Exploring a nanobody interface with a 3'-5' exonuclease domain protein

The target is 3'-5' exonuclease domain-containing protein 2 from Cytophagales, possibly just one domain of it: MQPEQQPLFPEYISPEEVNALPLAHFEGKIVVITQPQHVAAAVAEIASQPVSGFDTETRPAFTRGESYNVSLVQLAIPDKVFLFRVNLCGLTPELTALFSSADTLKVGVALRDDIIGLQKLRPFEPAGFREIHDYVKDYGVRNTGLRKLAAILLGVRISKSQQTSNWENPVLTPNQLRYAATDAWVCLEMYRVLKEKGLVDDSD

The starting binder is a nanobody of 116 residues: QVQLQESGGGLVQPGGSLRLSCAASGDISSVNYLGWYRQSPGKQRELVATININGYPSHVYSVKGRFTISRENAKNAWYLQMNSLKPEDTGVYYCHAFQLNSPGSWGQGTQVTVSS

The two are predicted to dock like this:
Amino acid sequence: MQPEQQPLFPEYISPEEVNALPLAHFEGKIVVITQPQHVAAAVAEIASQPVSGFDTETRPAFTRGESYNVSLVQLAIPDKVFLFRVNLCGLTPELTALFSSADTLKVGVALRDDIIGLQKLRPFEPAGFREIHDYVKDYGVRNTGLRKLAAILLGVRISKSQQTSNWENPVLTPNQLRYAATDAWVCLEMYRVLKEKGLVDDSD
Amino acid sequence: QVQLQESGGGLVQPGGSLRLSCAASGDISSVNYLGWYRQSPGKQRELVATININGYPSHVYSVKGRFTISRENAKNAWYLQMNSLKPEDTGVYYCHAFQLNSPGSWGQGTQVTVSS
């Protein structure tokens, strides 16, 4: 048996270990986009960055037969997170062009489900998406969930308190905004620490 | 803006030991990851070891069992104990601090030379 080389991280982290870590949340500027005419300028600002952190939120279905479309798209850049309420502003052509661009990276966790959810709103060919776990799976990390990856890679705990909240509320609460912004922001921070550790392929 | 200063490098024979120290200009108790990297001439800087905010260490395979990272938050310092040194451990060693929302902080480097 030839063991894998260079395990830089634990394979797993227990709930007790996670709970001992310091709580972190995004503290920068949150920009909420609810109107279609504001999407193009926001997308232009995001596209000016080489990489953005990505996540989505969907209203949870608690009753048999219910399903809901993605209602929120989060894109994090340095010091700012854009929250696109796509149930209000729509998944516009500017957004799908961003998601089809290989020129800017969108990094996230469990991206396949997010991409499928967005494709139900408007077809596009995805490009430039990067799954955070893919950078670390060969270094012994077996956890794939956002909270456990943030604990392993960043040494922080992030809240899940708004995970099952109603993402279709007419006005999102401050706690919902912070939660959604934090999820995208930690994806960007995980990418940054991996790049600093030399675990990101620069050949793209 | 945390400033980092390495010390403890030098010339040592194969099989010998060195202890590197990194002194930070500010509080490190909330710093998410502290680390040591090394660079041989003509090569990219590579990771050697990290230690997270809770003191959980990780070492690359080539140094596991020989090197030990530790942190001493009260002194704003962390260390790399290097035992059983080999010629291939020769290089410039850099300390590194990662904190959320900040560019990584790097020291200036200290030379380690393992030679008879």

The target surface of interest includes an N-terminal loop running through Glu4 to Pro10, a loop bearing Leu21 and Pro22, a helix ending at Leu154 just before Gly155, and another helix carrying Trp185, Glu189, Arg192, Val193, Glu196 and Lys197. Both chains are numbered sequentially, with no antibody numbering scheme.

Every structure and binding effect described here is computed rather than measured. Each variant is compared with the template, the best design so far, and all mutations are in the binder. The first template is the starting nanobody, which the model cannot place reliably on the target.

What happens with His96Lys/Leu100His, both in the CDR3 loop?

Result: The variant ranks lower. It adds a positive charge and replaces a hydrophobic side chain with a more polar one. Neither design has a dependable docking position, so contacts cannot explain the drop.

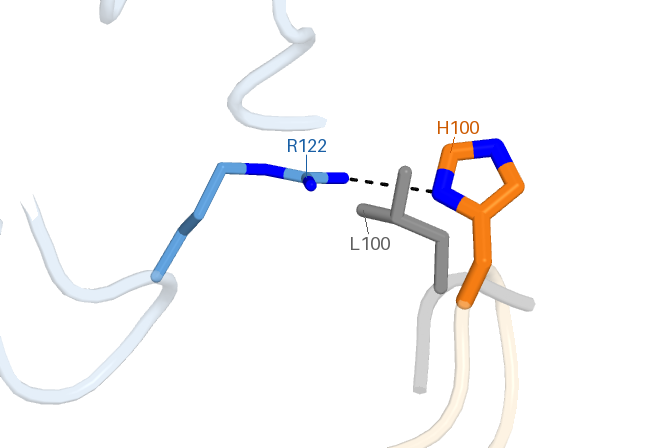
Leu100His near target Arg122, with the old binder laid onto the new pose; in the close-ups, old side chains are gray, new ones orange and target residues blue. The close-ups each come from a single predicted structure, whose polar contacts are dashed; only those that persist from model to model count as bonds in the text.

How does another CDR3 pair, Phe98Tyr/Ser102Arg, compare?

Result: It is inferior by the score. The ring at 98 gains a hydroxyl and position 102 becomes long and cationic, but the binder's placement stays uncertain, and neither mutation can be singled out.

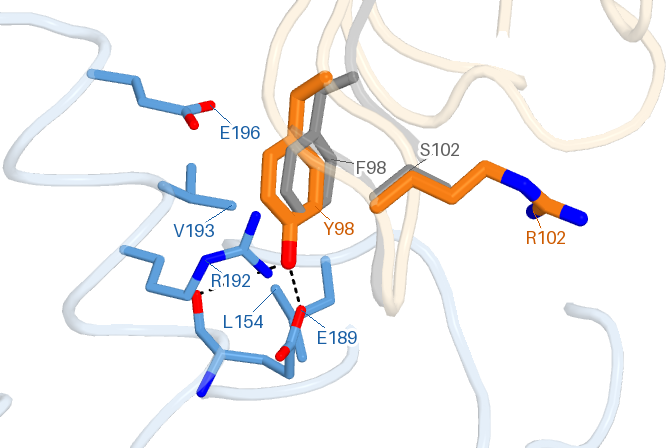
Phe98Tyr/Ser102Arg with target Leu154, Glu189, Arg192, Val193 and Glu196.

What about Ser58Thr/Phe98Pro, which spans CDR2 and CDR3?

Result: The pair is predicted to diminish binding. Threonine adds a branch next to the backbone, while proline removes an aromatic ring and restricts the chain. There is still no trustworthy interface from which to read a cause.

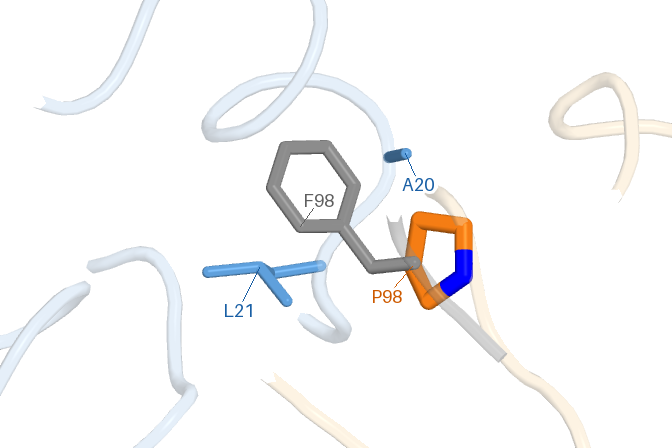
Phe98Pro with target Ala20 and Leu21, the old binder laid onto the new pose.

What follows from putting opposite charges into CDR2 with Asn54Asp/Tyr56Arg?

Result: By the model, this variant is less likely to bind. Its position on the target is also unresolved, leaving the loss unexplained. The starting nanobody remains the template.

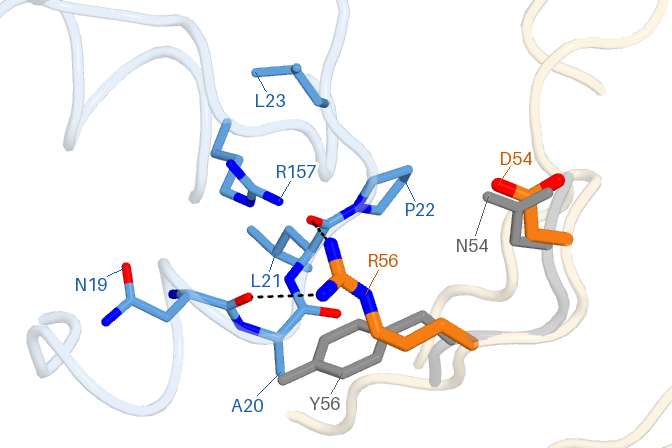
Asn54Asp/Tyr56Arg with target Asn19 to Leu23 and Arg157, the old binder laid onto the new pose.

What does Ser58Gly do in CDR2?

Result: It ranks far higher and becomes the template. The binder now has a well-defined position, with Gly58 just brushing the target's Gln6, Pro7 and Leu8. Such light contact is unlikely to account for so large a gain. More plausibly, the missing side chain and freer backbone let the neighboring binder residues settle against the target's N-terminal loop.

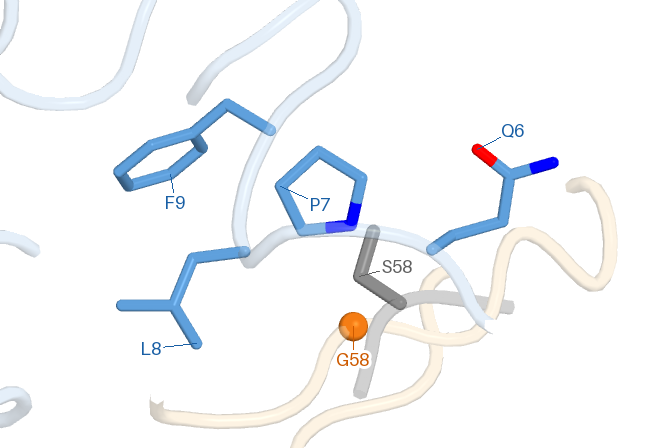
Ser58Gly with target Gln6, Pro7, Leu8 and Phe9.

How does the new template respond to Phe98Asn in CDR3?

Result: The variant is inferior by the score, and Phe98 stays. The phenyl ring rests against the target's Leu154, Arg192, Val193 and Glu196, whereas asparagine only grazes the last two. Binder Tyr37, in the framework, also loses its hydrogen bond to the backbone of target Glu196. A small amide is probably a poor cover for this patch of hydrophobic groups and long side-chain stems.

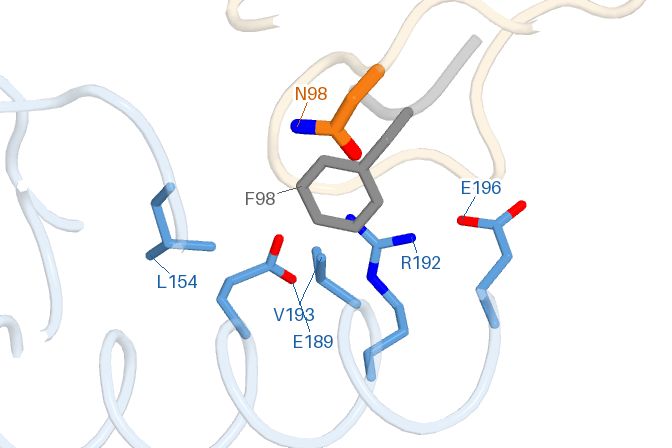
Phe98Asn with target Leu154, Glu189, Arg192, Val193 and Glu196.

What is the effect of Tyr33Lys in CDR1?

Result: It is predicted to diminish binding greatly and is dropped. Tyr33 hydrogen-bonds to the backbone of target Ile152 and lies against Leu153 and Leu154. With lysine, the model can no longer place the binder with confidence. Besides removing those contacts, the mutation brings a positive charge near target Lys197, so repulsion may contribute.

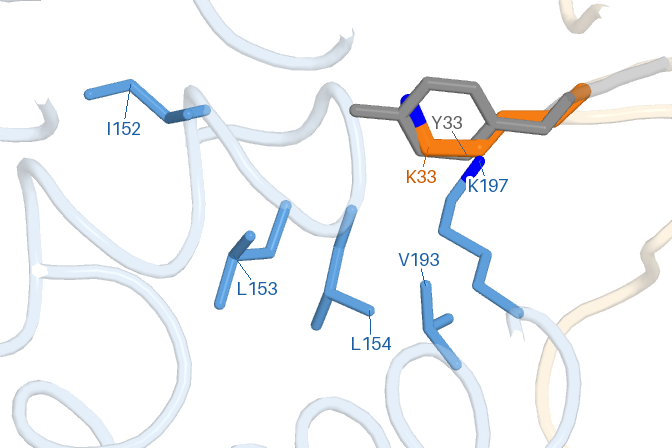
Tyr33Lys with target Ile152, Leu153, Leu154, Val193 and Lys197.

How does Asn52Met fare in CDR2?

Result: It is superior by the score and joins the template. Asn52 has no consistent partner, but methionine reaches target Leu154, a natural match for a flexible, nonpolar side chain. Other contacts adjust too. Binder His59 gains a hydrogen bond between its backbone and that of target Leu8. Binder Tyr33 gives up target Ile152 and Leu153 and now touches Val193, while binder Phe98 loses touch with target Glu196. The gain may reflect both the new hydrophobic contact and this reseating.

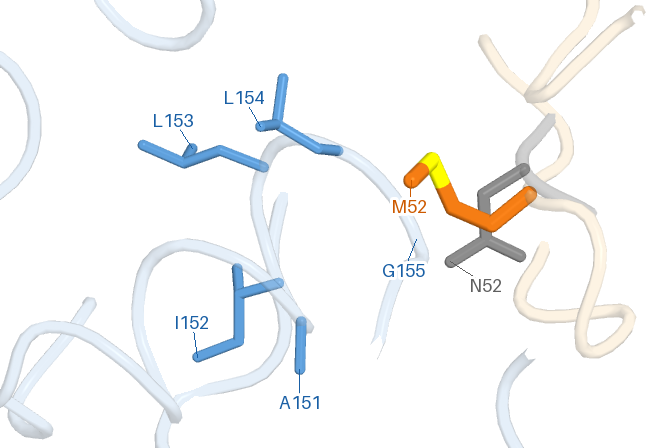
Asn52Met with target Ala151 to Gly155.

What happens when Tyr33Glu/Ser102Arg changes CDR1 and CDR3 together?

Result: The pair is predicted to boost binding, and both mutations are carried forward. Where Tyr33 leans on target Val193 and Lys197, Glu33 forms a salt bridge with Lys197. Arg102 simply keeps the backbone hydrogen bond that serine makes to target Arg192. Binder Met52 also gains contact with target Gly155, and the backbone of binder Gly104 bonds to target Glu196. The salt bridge is an attractive explanation, and it fits the result with lysine at 33, but neither mutation is tested alone.

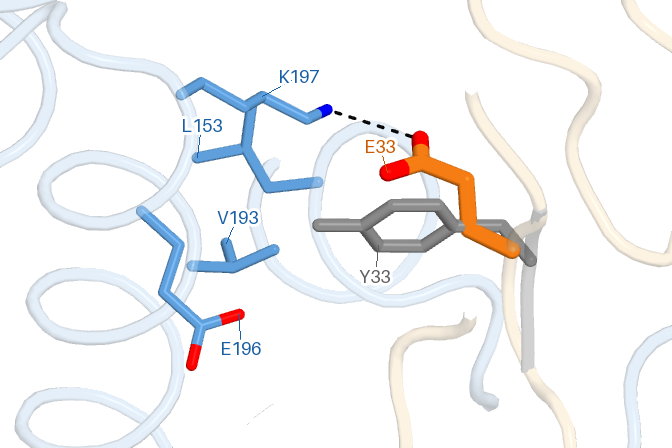
Tyr33Glu with target Leu153, Val193, Glu196 and Lys197.

What comes of Asn101Gly in CDR3?

Result: The rank is about the same, so the template is unchanged. Asn101 both touches and hydrogen-bonds to target Trp185. Glycine loses these contacts but keeps the backbone hydrogen bond to target Glu189. Binder Asn32 loses its bond to the backbone of target Leu154, while binder Tyr37 gains contact with target Glu196. The asparagine side chain seems to add little overall, or its loss is offset.

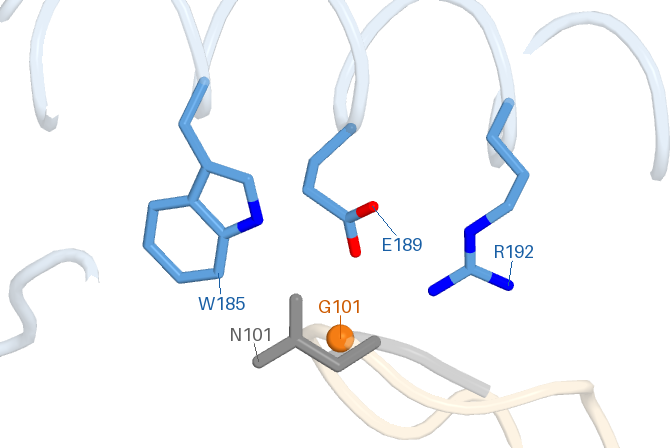
Asn101Gly with target Trp185, Glu189 and Arg192.

And what of Ile53Asn/Asn101Gly, which adds a CDR2 mutation to that change?

Result: The model finds it about as likely to bind as the template, and it is not adopted. Ile53 sits against target Pro22 and Gly155; asparagine leaves Pro22, stays on Gly155 and hydrogen-bonds to its backbone. Gly101 again gives up target Trp185. Binder Tyr37 and Leu100 pick up target Glu196 and Val156, respectively, while the bond from binder Gly104 to Glu196 disappears. These exchanges appear to balance.

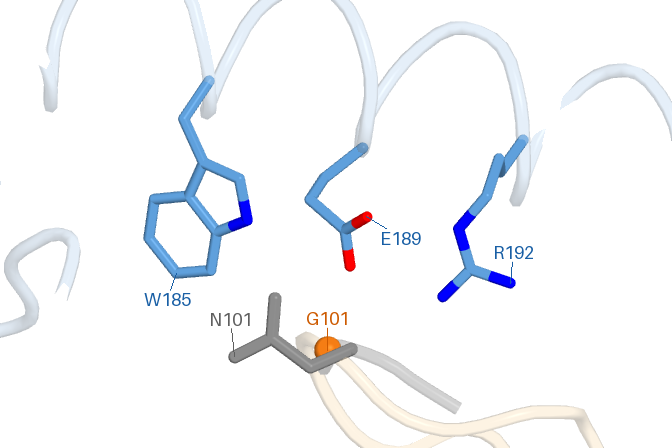
The Asn101Gly mutation of this pair, with target Trp185, Glu189 and Arg192.

What does Ile53Asn do by itself?

Result: It is roughly level by the score, and Ile53 is retained. The same trade occurs, with a hydrogen bond to the backbone of target Gly155 replacing the contact with Pro22. A loop offering both a nonpolar ring and accessible backbone can apparently suit either kind of side chain.

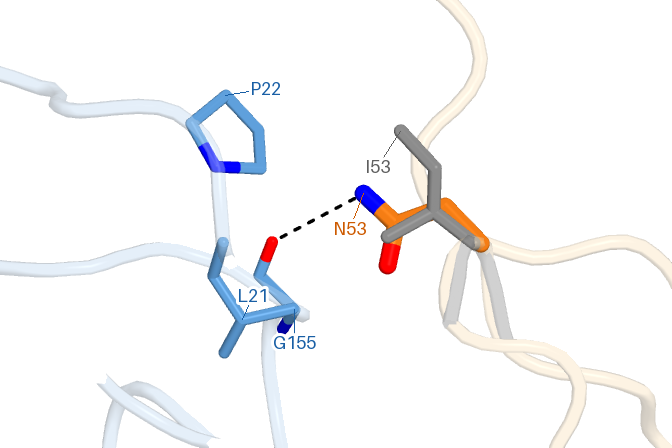
Ile53Asn with target Leu21, Pro22 and Gly155.

How does the reversion Gly58Ser compare in this setting?

Result: It ranks lower, so glycine stays. Serine makes more contact than glycine, hydrogen-bonding to the backbone of target Pro7 and Leu8 and resting against Leu8, and binder Phe98 regains target Glu196. Its neighbors, however, lose out. Binder Tyr56 no longer lies against target Pro7 or bonds to the backbone of Phe9, and binder His59 loses its backbone pairing with target Gln6. Even a small side chain here seems to disturb how the two chains align, so a residue's own contacts can be a poor guide to its value.

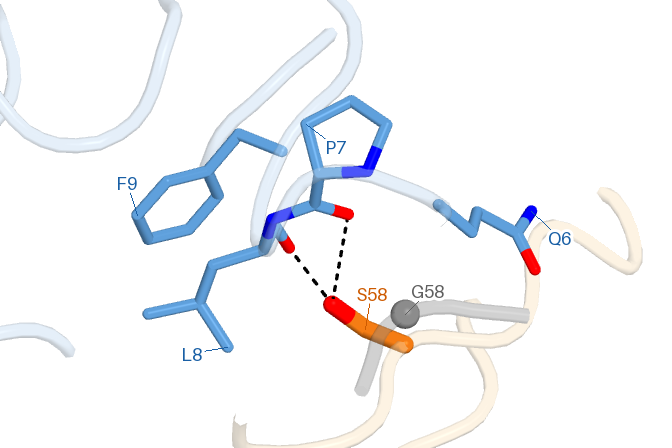
Gly58Ser with target Gln6, Pro7, Leu8 and Phe9.

What is the effect of Gln99Glu in CDR3?

Result: Predicted binding is essentially unchanged, and the template keeps Gln99. Both residues hydrogen-bond to target Arg192 through their own backbone. The new carboxylate forms no salt bridge, which probably explains why the charge matters so little.

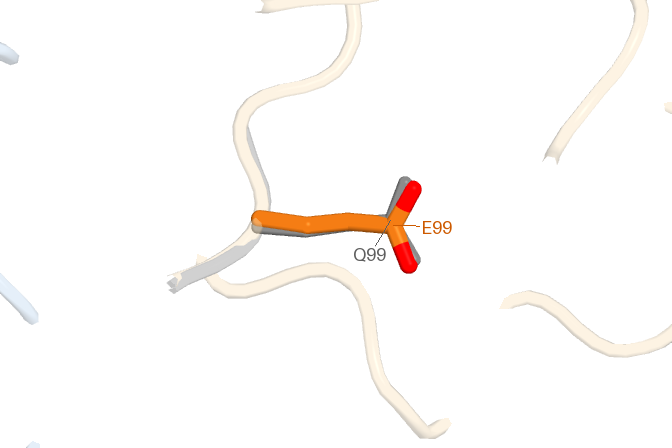
Gln99Glu, with no target residue close enough to be drawn.

What happens with Tyr56Asp in CDR2?

Result: It ranks about level with the template and is not kept. Tyr56 lies along the target's Gln6, Pro7, Phe9 and Pro10 and hydrogen-bonds to the backbone of Pro7 and Phe9, while aspartate finds no lasting partner. The whole binder shifts. Its Asn54 gains target Pro22 and Gly155, and its His59 bonds to the backbone of target Pro7. Meanwhile, binder Leu47 leaves target Leu8 and Lys197, and binder Ile53 leaves target Gly155. The new arrangement may compensate, though the contacts do not fully explain why losing the ring costs so little.

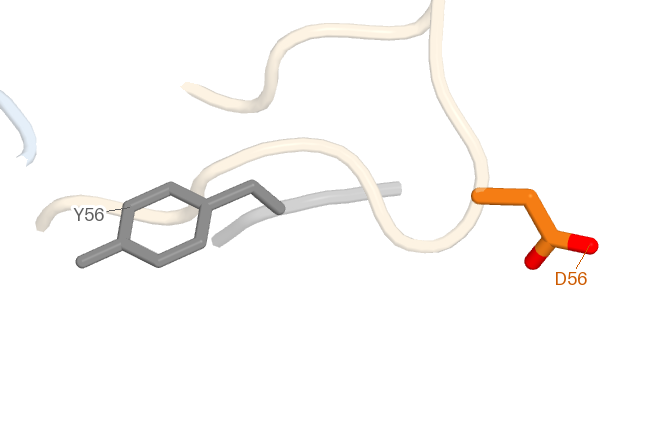
Tyr56Asp with the old binder laid onto the new pose and no target residue close enough to be drawn.

The best design overall carries Tyr33Glu/Asn52Met/Ser58Gly/Ser102Arg. It ranks far higher than the starting nanobody and has a confidently predicted interface.

Its sequence is: QVQLQESGGGLVQPGGSLRLSCAASGDISSVNELGWYRQSPGKQRELVATIMINGYPGHVYSVKGRFTISRENAKNAWYLQMNSLKPEDTGVYYCHAFQLNRPGSWGQGTQVTVSS

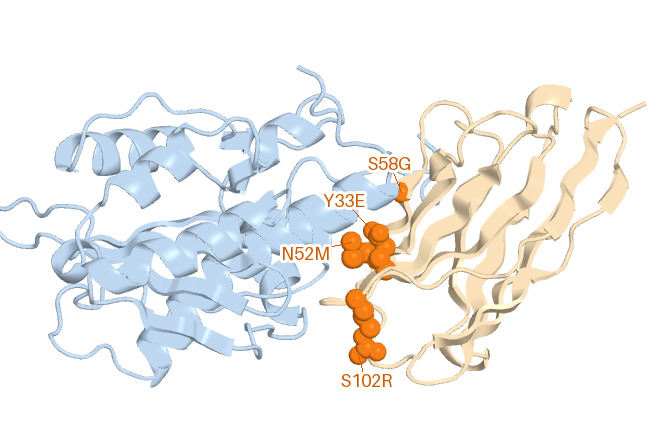
The final complex, with the target pale blue, the binder pale orange and the side chains that differ from the start as orange spheres.

For this target, the predictions favor a binder that lies closely along the N-terminal loop while covering the hydrophobic surface around Leu154 and Val193. Glycine at binder position 58 has the strongest support, apparently because it lets His59 pair with the backbone of target Gln6 and Leu8. The hydrophobic surface favors large nonpolar side chains, with the binder's Met52 on Leu154 and its Phe98 bridging Leu154, Arg192 and Val193. Target Lys197 seems to favor an acidic partner at binder position 33, although Glu33 is tested only alongside Arg102.

The predictions tolerate the substitutions tried at binder positions 53, 99 and 101, as well as aspartate at 56 with a shift in pose. They argue against even a small side chain such as serine at 58, against small polar asparagine at 52 or 98, and especially against lysine at 33.